# Substitutions in an antibody Fv against a bacterial SnoaL-like protein

The binder covered a helical stretch of a bacterial SnoaL-like domain-containing protein, together with nearby loops, strand residues and the C-terminal tail. This surface mixed polar and charged side chains with hydrophobic patches.

Target sequence: MSQPTSPFSTLARRYLEVFNAGDATRRRALIERLFTPEATYTDPLGSVAGWDGIDTFVAGAQRQFAGLSFELGGQVDGHNHIARFQWRLGQGGASEPVVIGFDVIVTEGERISAVYGFLDKVPA

Starting Fv: VH: QVQLVQSGAEVKKPGASVKVSCKASGYKFHFGRIHWVRQAPGQGLEWMGYIFPELSLAKYNEKFKGKATMTSDTSASTAYMELSSLRSDDTAVYYCARIIFFFTKTEIYWGQGTTVTVSS VL: DIVMTQSPSTLSASVGDRVTITCKASQSILGFVAWYQQKPGKAPKLLISDGNKLQSGVPSRFSGSGSGTEFTLTISSLQPDDFATYFCQQTYFINYTFGQGTKLEIK

Predicted starting complex, target first:
């Protein structure tokens, strides 16, 4: 018995790969494949736009959270052109996550045109 | 405002150990790392590693693995760096620094430094 | 490790001069470089973060530029207080390595 992989689940996993990418060339390639050229990203820390803005933002996040990795924290739920999912940031494996976030993504075709991020758990 | 106050100068003999403290105050809401940097007499700055106090997670420059041990006491808002099996070439000023990355913004605050002198 | 190569090692200049100090990274670090001033017996003082962001309280005669692998710190008109040692640091990826320093001396 097989279950079809949701297009939104695939998109969410690739989105997190951007934040986990180990070098700038790979990160940029993933961004250009995944986001529309005018895509926006907004969270409690600010807003950025376009591939350059997203690339710089992700690089900043990677240095802020160096040594930690992003994972899906549950089911990806989506409909029409919108999806939502929890993500977890931590040392991986069985370790308790340091940060828990919740993102909404908006799609245009197979690409992300907007991201709205929220933080559900931050360190005390 | 963030302030880092380090323990006083130390004079040690070869083979001994030393533990330098770095007390932090004025923190804003965000988790952060305390980095350690050494500067040998007349030399440049050398990044040694950091402690992530909220996680008790330390990361080391490979050069200092086995030499340095970085720990913290969250209740005292204090980070520690211990150097073991001291040699004369461990003589240096040791700085702690708090580096805060905030997307397009970087804030860096330095302790005053702790001079460790190793002489026979 | 990302190697930061700083030049020159020593620079002699007079009050009022324009000086430039260069840092070259062994790989792209985007714009993630910090510039410091250090006087004898003191901790380093952050002048510029993220390549070109002037820190609060730092005179506007200091500026930073560059991206990718080459970065410069410029002092447009030297003042007596500016004679010190200057360091760059990459703040892109662990280990956060420093350049070897540039000693700026009075001529």
């Amino acid at each position: 018995m097989s279950q079809p992989t949701s297009p939104f689940s695939t998109l969410a996993r690739r989105y997190l790969e951007v934040f986990n990418a180990g070098d700038a060339t790979r990160r940029r390639a993933l961004i250009e494949r995944l986001f529309t050229p005018e895509a926006t990203y907004t969270d409690p820390l600010g807003s950025v736009a376009g591939w350059d803005g997203i690339d710089t933002f992700v690089a900043g996040a990677q240095r802020q959270f160096a040594g930690l990795s992003f994972e899906l924290g549950g089911q990806v739920d989506g409909h029409n052109h919108i999806a939502r999912f929890q993500w977890r940031l931590g040392q991986g494996g069985a370790s308790e996550p340091v940060v828990i976030g919740f993102d909404v993504i908006v799609t245009e075709g197979e690409r992300i045109s907007a991201v709205y991020g929220f933080l559900d758990k931050v360190p005390a | 405002q963030v302030q880092l106050v380090q323990s006083g100068a130390e004079v040690k003999k070869p083979g001994a150990s030393v533990k330098v403290s770095c007390k932090a105050s004025g923190y804003k809401f965000h988790f952060g790392r305390i980095h350690w940097v050494r500067q040998a007499p007349g030399q440049g700055l050398e990044w040694m590693g950091y402690i992530f106090p909220e996680l008790s997670l330390a990361k080391y420059n490979e050069k200092f693995k086995g030499k340095a041990t970085m720990t913290s006491d969250t209740s005292a808002s204090t980070a520690y760096m211990e150097l073991s099996s001291l040699r004369s070439d461990d003589t240096a000023v040791y700085y702690c620094a708090r580096i805060i990355f905030f997307f397009t913004k970087t804030e860096i605050y330095w302790g005053q430094g702790t001079t460790v002198t190793v002489s026979s | 490790d990302i190697v930061m190569t700083q030049s020159p090692s020593t620079l002699s200049a007079s009050v009022g001069d324009r000086v430039t100090i260069t840092c070259k990274a062994s790989q792209s670090i985007l714009g993630f470089v910090a510039w410091y001033q250090q006087k004898p017996g003191k901790a380093p003082k952050l002048l510029i973060s993220d390549g070109n962001k002037l820190q609060s309280g730092v005179p506007s005669r200091f500026s930073g530029s560059g991206s990718g692998t080459e970065f410069t710190l410029t002092i447009s008109s030297l003042q007596p207080d500016d004679f010190a040692t200057y360091f760059c640091q990459q703040t892109y990826f662990i280990n956060y390595t420093f350049g070897q320093g540039t000693k700026l001396e009075i001529k």

All structures were predicted, and every effect came from comparing computed interfaces rather than from measurement. Binder residues carry H: (heavy chain) or L: (light chain) and are numbered sequentially along each chain, not by an antibody scheme; unprefixed residues belong to the target. Each variant was built on, and compared with, the best design so far, called the working design.

## H:p.Phe101Tyr

H:p.Phe101Tyr in the binder was expected to lower affinity for the target sharply. In CDR-H3, H:Phe101 had rested against Arg63 and Gln64. Tyrosine adds only a hydroxyl, but the variant could not be placed reliably on the target, so no contacts explained the drop. The starting Fv remained the working design.

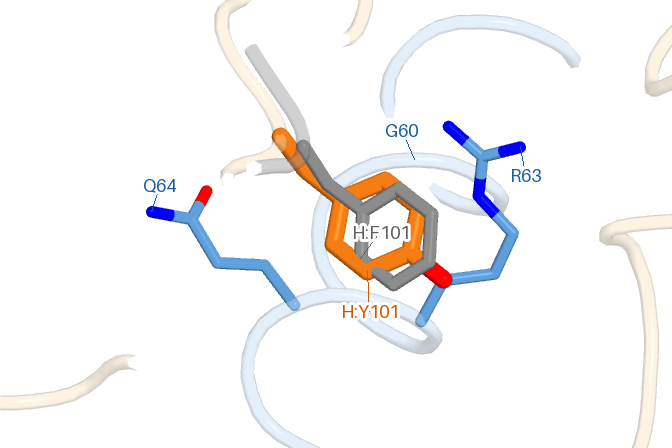
H:p.Phe101Tyr beside Gly60, Arg63 and Gln64, with the old side chain gray, the new one orange and target residues blue. Each close-up shows one of several predicted models, with close polar atoms joined by dashes; only those that persist from model to model count as bonds in the text.

## H:p.Arg33Gln and H:p.Thr104Leu

The takeaway for H:p.Arg33Gln with H:p.Thr104Leu: predicted binding improved. In CDR-H1, H:Arg33 had hydrogen-bonded to the backbone of Gln64 and Ala66, whereas the shorter, neutral glutamine bonded to that of Arg63. In CDR-H3, H:Thr104 had lacked a stable contact, while leucine lay against Thr56 and Phe57. H:Phe103 also reached Phe65.

Added hydrophobic contact or less positive charge near Arg63 may have helped, but the two were not separated. Both substitutions were carried forward.

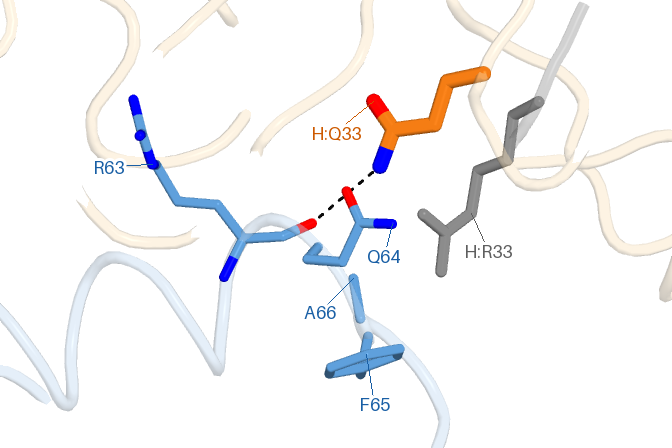
H:p.Arg33Gln with Arg63, Gln64, Phe65 and Ala66.

## L:p.Phe32Asp

L:p.Phe32Asp was modelled as unfavorable for binding. The CDR-L1 ring had covered Thr56, Ala59 and Arg63 along the helix. Aspartate formed a salt bridge with Arg63, but that arginine lost its bridge to L:Asp50 and its hydrogen bonds to H:Thr106 and L:Thr91. The new charge apparently displaced existing partners while giving up the ring's packing. L:Phe32 stayed.

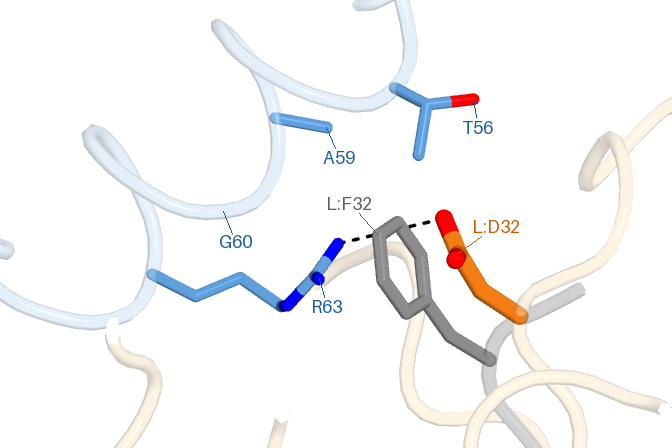
L:p.Phe32Asp alongside Thr56, Ala59, Gly60 and Arg63.

## H:p.Phe102Leu

H:p.Phe102Leu was expected to leave affinity for the target essentially intact. This CDR-H3 phenylalanine had only grazed Gln64, and leucine made no lasting contact, suggesting that the ring contributed little here. The working design was unchanged.

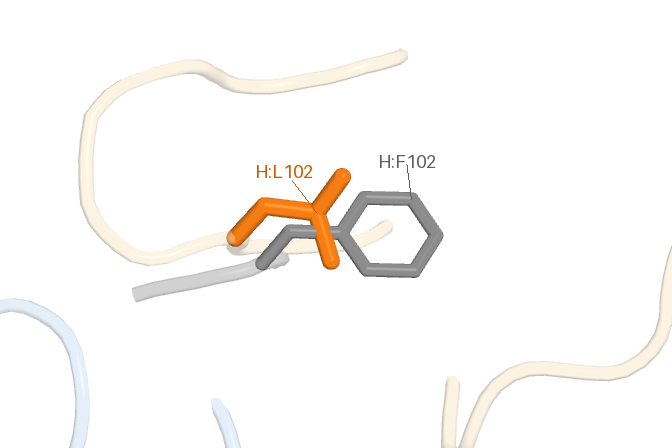
H:p.Phe102Leu, with no target residue near enough to be drawn.

## H:p.Phe52Ile

For H:p.Phe52Ile, the takeaway was better predicted binding. In CDR-H2, the ring had leaned on Gln64, and isoleucine met Ala66 instead. H:Leu57 gained contact with Gly67, L:Phe32 reached Gly60, and the H:Phe103 backbone bonded to Gln64. Meanwhile, the H:Phe101 backbone lost its bond to Gln64, and H:Phe31 and H:Phe103 left Phe65.

The smaller, branched side chain may have let CDR-H2 settle against the loop at Ala66 and Gly67. The substitution was kept.

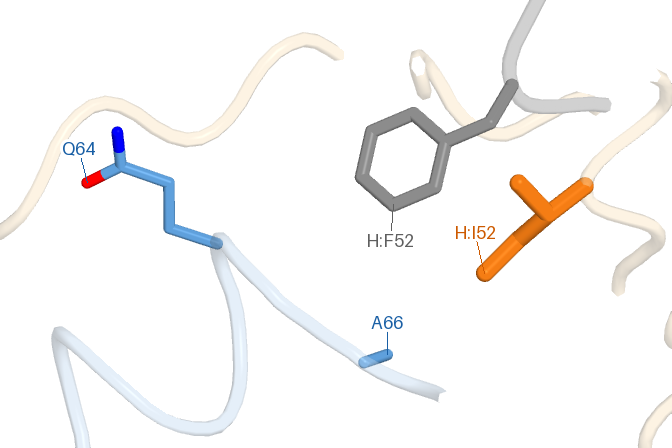
H:p.Phe52Ile near Gln64 and Ala66.

## H:p.Leu57Ile, H:p.Phe101Tyr, L:p.Gly31Ile and L:p.Asn95Pro

Together, H:p.Leu57Ile, H:p.Phe101Tyr, L:p.Gly31Ile and L:p.Asn95Pro were computed to favor binding. H:Ile57 preserved the CDR-H2 contact with Gly67. H:Tyr101 lay against Arg63 and Gln64, as phenylalanine had, and its backbone bonded to Gln64. In CDR-L1, L:Ile31 reached Thr56, where glycine had offered no side chain. Neither residue at L:95, in CDR-L3, engaged the target consistently. H:Ile52 lost Ala66, H:Phe102 lost Leu45, and H:Phe103 lost its backbone bond to Gln64.

All four entered the working design, with none individually credited. The tyrosine had fared badly alone in the starting Fv, so its effect probably depended on the surrounding residues.

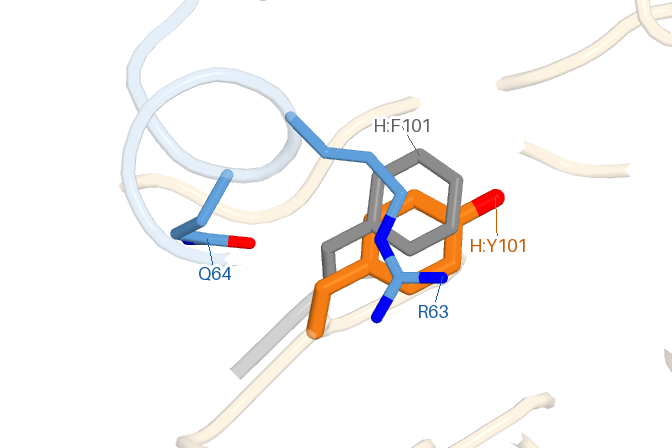
H:p.Phe101Tyr with Arg63 and Gln64.

## L:p.Asp50Gln and L:p.Thr91Glu

L:p.Asp50Gln with L:p.Thr91Glu was expected to lower affinity. L:Asp50 in CDR-L2 had formed a salt bridge with Arg63, and L:Thr91 in CDR-L3 had hydrogen-bonded to it. Both replacements merely brushed the arginine. The binder shifted, picking up contacts with Asp52, Ala66 and Gly67 but losing the H:His30 contact with Ala124 and the H:Tyr101 backbone bond.

The pair still carried a negative charge, so the longer side chains probably had the less suitable geometry for Arg63. Neither was retained.

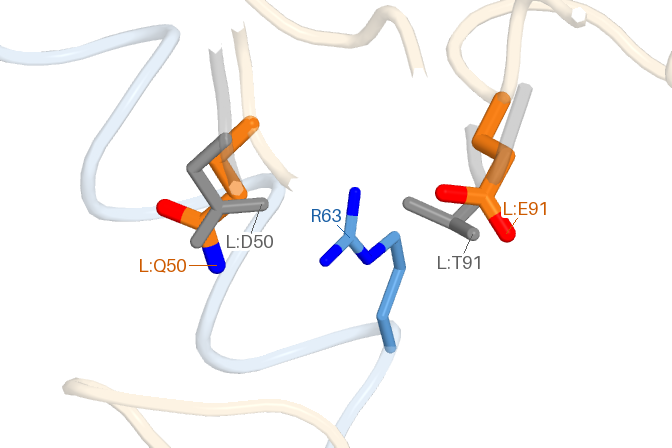
L:p.Thr91Glu and L:p.Asp50Gln around Arg63.

## H:p.Ile100Pro and H:p.Tyr101Leu

The takeaway for H:p.Ile100Pro with H:p.Tyr101Leu: modelled binding deteriorated. Proline, like isoleucine, only skimmed Gln64. H:Leu101 touched Phe65, giving up the tyrosine's contacts with Arg63 and Gln64. The H:Leu55 backbone gained a bond to Gln91, but H:Gln33 lost its bond to Arg63, H:Phe103 left Phe57, and L:Phe93 left Ala24.

Removing the ring or constraining CDR-H3 with proline could each have been responsible. The variant was set aside.

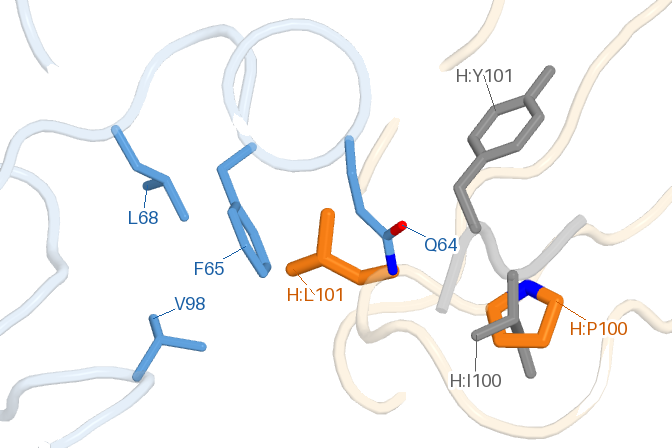
H:p.Tyr101Leu and H:p.Ile100Pro near Gln64, Phe65, Leu68 and Val98, with the old binder laid onto the new pose.

## H:p.Phe31Ala, H:p.Leu55Val, L:p.Thr91Asn and L:p.Tyr92Arg

The combination of H:p.Phe31Ala, H:p.Leu55Val, L:p.Thr91Asn and L:p.Tyr92Arg was predicted to be unfavorable. In CDR-H1, H:Phe31 had covered Val98 and Pro123 and bonded through its backbone to Gln64; alanine scarcely reached Ala124. H:Val55 in CDR-H2 kept Leu68 and added Gln91, and L:Asn91 still hydrogen-bonded to Arg63. In CDR-L3, L:Tyr92 had bonded to Arg27 and rested on Ala59, whereas arginine put a like charge beside Arg27.

Lost hydrophobic cover and charge repulsion plausibly outweighed new contacts elsewhere, such as H:Glu54 with Val98. None of the four was kept.

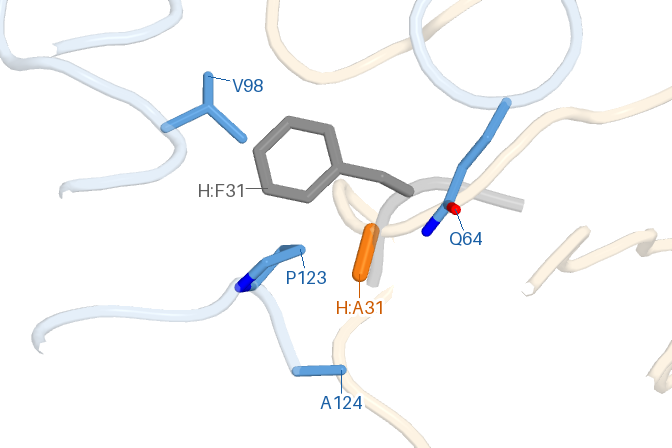
H:p.Phe31Ala among Gln64, Val98, Pro123 and Ala124.

## L:p.Asp50Asn

L:p.Asp50Asn was expected to lower affinity for the target. The salt bridge with Arg63 became a hydrogen bond. Because asparagine is close to aspartate in size but neutral, this single substitution pointed to the value of the charge itself. L:Asp50 remained.

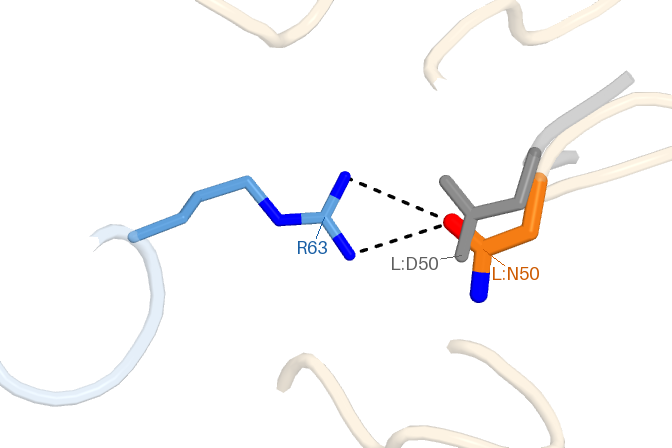
L:p.Asp50Asn next to Arg63.

## H:p.Phe29Ile, H:p.Phe103Ile and L:p.Leu30Asn

For H:p.Phe29Ile, H:p.Phe103Ile and L:p.Leu30Asn, the takeaway was weaker predicted binding. In CDR-H1, H:Ile29 lost the ring's contact with Pro123, and neighbouring H:His30 left Ala124. H:Phe103 had sat against Leu45, Val48 and Phe57; isoleucine exchanged Val48 for Ala61. In CDR-L1, L:Leu30 had lightly touched Arg27, Asp55, Thr56 and Ala59, while asparagine pressed against Thr56 and hydrogen-bonded to it.

That bond seemingly did not offset the reduced aromatic packing, though no single cause was isolated. The working design stood.

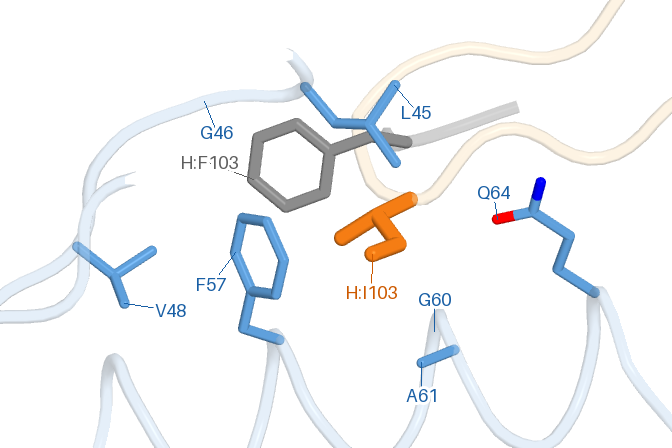
H:p.Phe103Ile with target residues including Leu45, Val48, Phe57 and Ala61.

## L:p.Phe32Trp and L:p.Tyr92Ile

L:p.Phe32Trp with L:p.Tyr92Ile was modelled as strongly unfavorable. L:Phe32 had spanned Thr56, Ala59, Gly60 and Arg63. Tryptophan bonded to the Thr56 backbone and lay on Phe57 and Gly60, no longer covering Arg63. L:Ile92 kept Ala59 but lacked a hydroxyl for Arg27. The binder moved, bringing H:Phe102 onto Pro123 and Ala124 while H:His30 left Ala124, H:Phe103 left Phe57 and L:Ile31 left Thr56.

The bulkier ring, the missing Arg27 bond or both may have unseated it. Both substitutions were dropped.

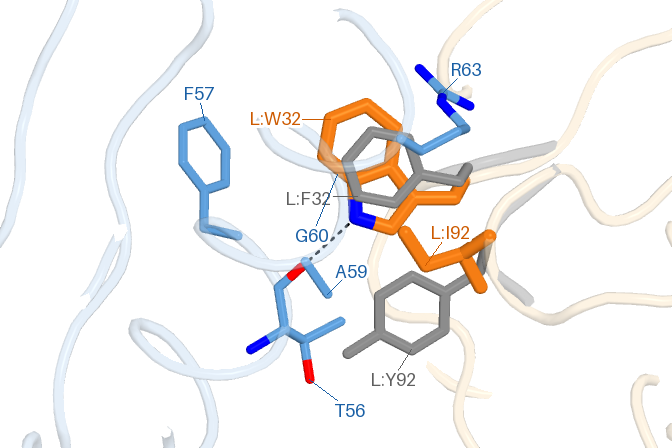
L:p.Phe32Trp and L:p.Tyr92Ile near Thr56, Phe57, Ala59, Gly60 and Arg63, with the old binder laid onto the new pose.

## H:p.His30Tyr

H:p.His30Tyr was expected to leave affinity about the same. Either ring at this CDR-H1 position rested on Ala124, suggesting that the target's terminal residue accepted both. H:Phe31 gained packing with Gln64, while L:Phe93 lost Ala24. Histidine stayed in the working design.

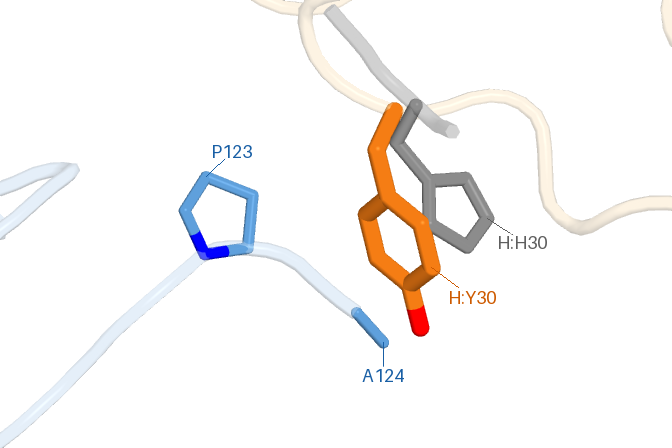
H:p.His30Tyr beside Pro123 and Ala124.

## H:p.Phe31Leu, H:p.Tyr50Phe and H:p.Phe102Tyr

The takeaway for H:p.Phe31Leu, H:p.Tyr50Phe and H:p.Phe102Tyr: computed binding improved. H:Leu31 lost the backbone bond to Gln64 but, unlike the earlier alanine, still covered Val98 and Pro123. In CDR-H2, H:Tyr50 had hardly met Ala66, whereas phenylalanine settled against it. H:Tyr102 brushed Arg63 and Gln64, where phenylalanine had made no stable contact, and the H:Leu55 backbone bonded to Gln91.

A ring without a hydroxyl may have better suited the Ala66 methyl group, although the gain could be assigned only to the set. All three were adopted.

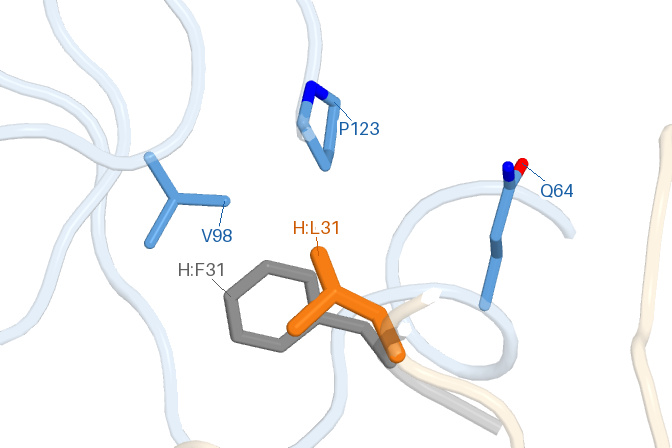
H:p.Phe31Leu with Gln64, Val98 and Pro123.

## The resulting design

This last variant was the best overall. It had a confidently modelled interface and was predicted to bind far better than the starting Fv.

Final Fv: VH: QVQLVQSGAEVKKPGASVKVSCKASGYKFHLGQIHWVRQAPGQGLEWMGFIIPELSIAKYNEKFKGKATMTSDTSASTAYMELSSLRSDDTAVYYCARIIYYFLKTEIYWGQGTTVTVSS VL: DIVMTQSPSTLSASVGDRVTITCKASQSILIFVAWYQQKPGKAPKLLISDGNKLQSGVPSRFSGSGSGTEFTLTISSLQPDDFATYFCQQTYFIPYTFGQGTKLEIK

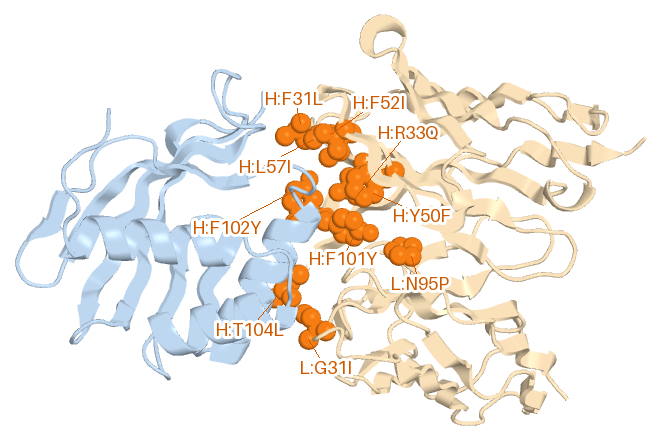
The whole final complex, with the target pale blue, the binder pale orange and side chains that differ from the start as orange spheres.

## What the target asked of a binder

The predictions favored a binder organized around Arg63, with a negative charge at L:Asp50, a small hydrogen-bonding partner at L:Thr91, rings at L:Phe32 and H:Tyr101, and neutral H:Gln33 reaching its backbone. Nearby, L:Tyr92 bonded to Arg27.

Around that centre they favored hydrophobic side chains: H:Phe103 on Val48 and Phe57, L:Ile31 on Thr56, H:Leu31 on Val98 and Pro123, and H:Phe50, H:Leu55 and H:Ile57 along Ala66 to Leu68. Isoleucine was preferred to phenylalanine at H:52, while H:30 and H:102 tolerated the changes tried.

They disfavored neutralizing L:Asp50 or trading the L:Phe32 ring for a competing acid. On the less direct evidence of combined substitutions, they also argued against longer side chains at L:50 and L:91, tryptophan at L:32, positive charge beside Arg27, alanine at H:31, proline at H:100, and removing the rings at H:29, H:101, H:103 or L:92.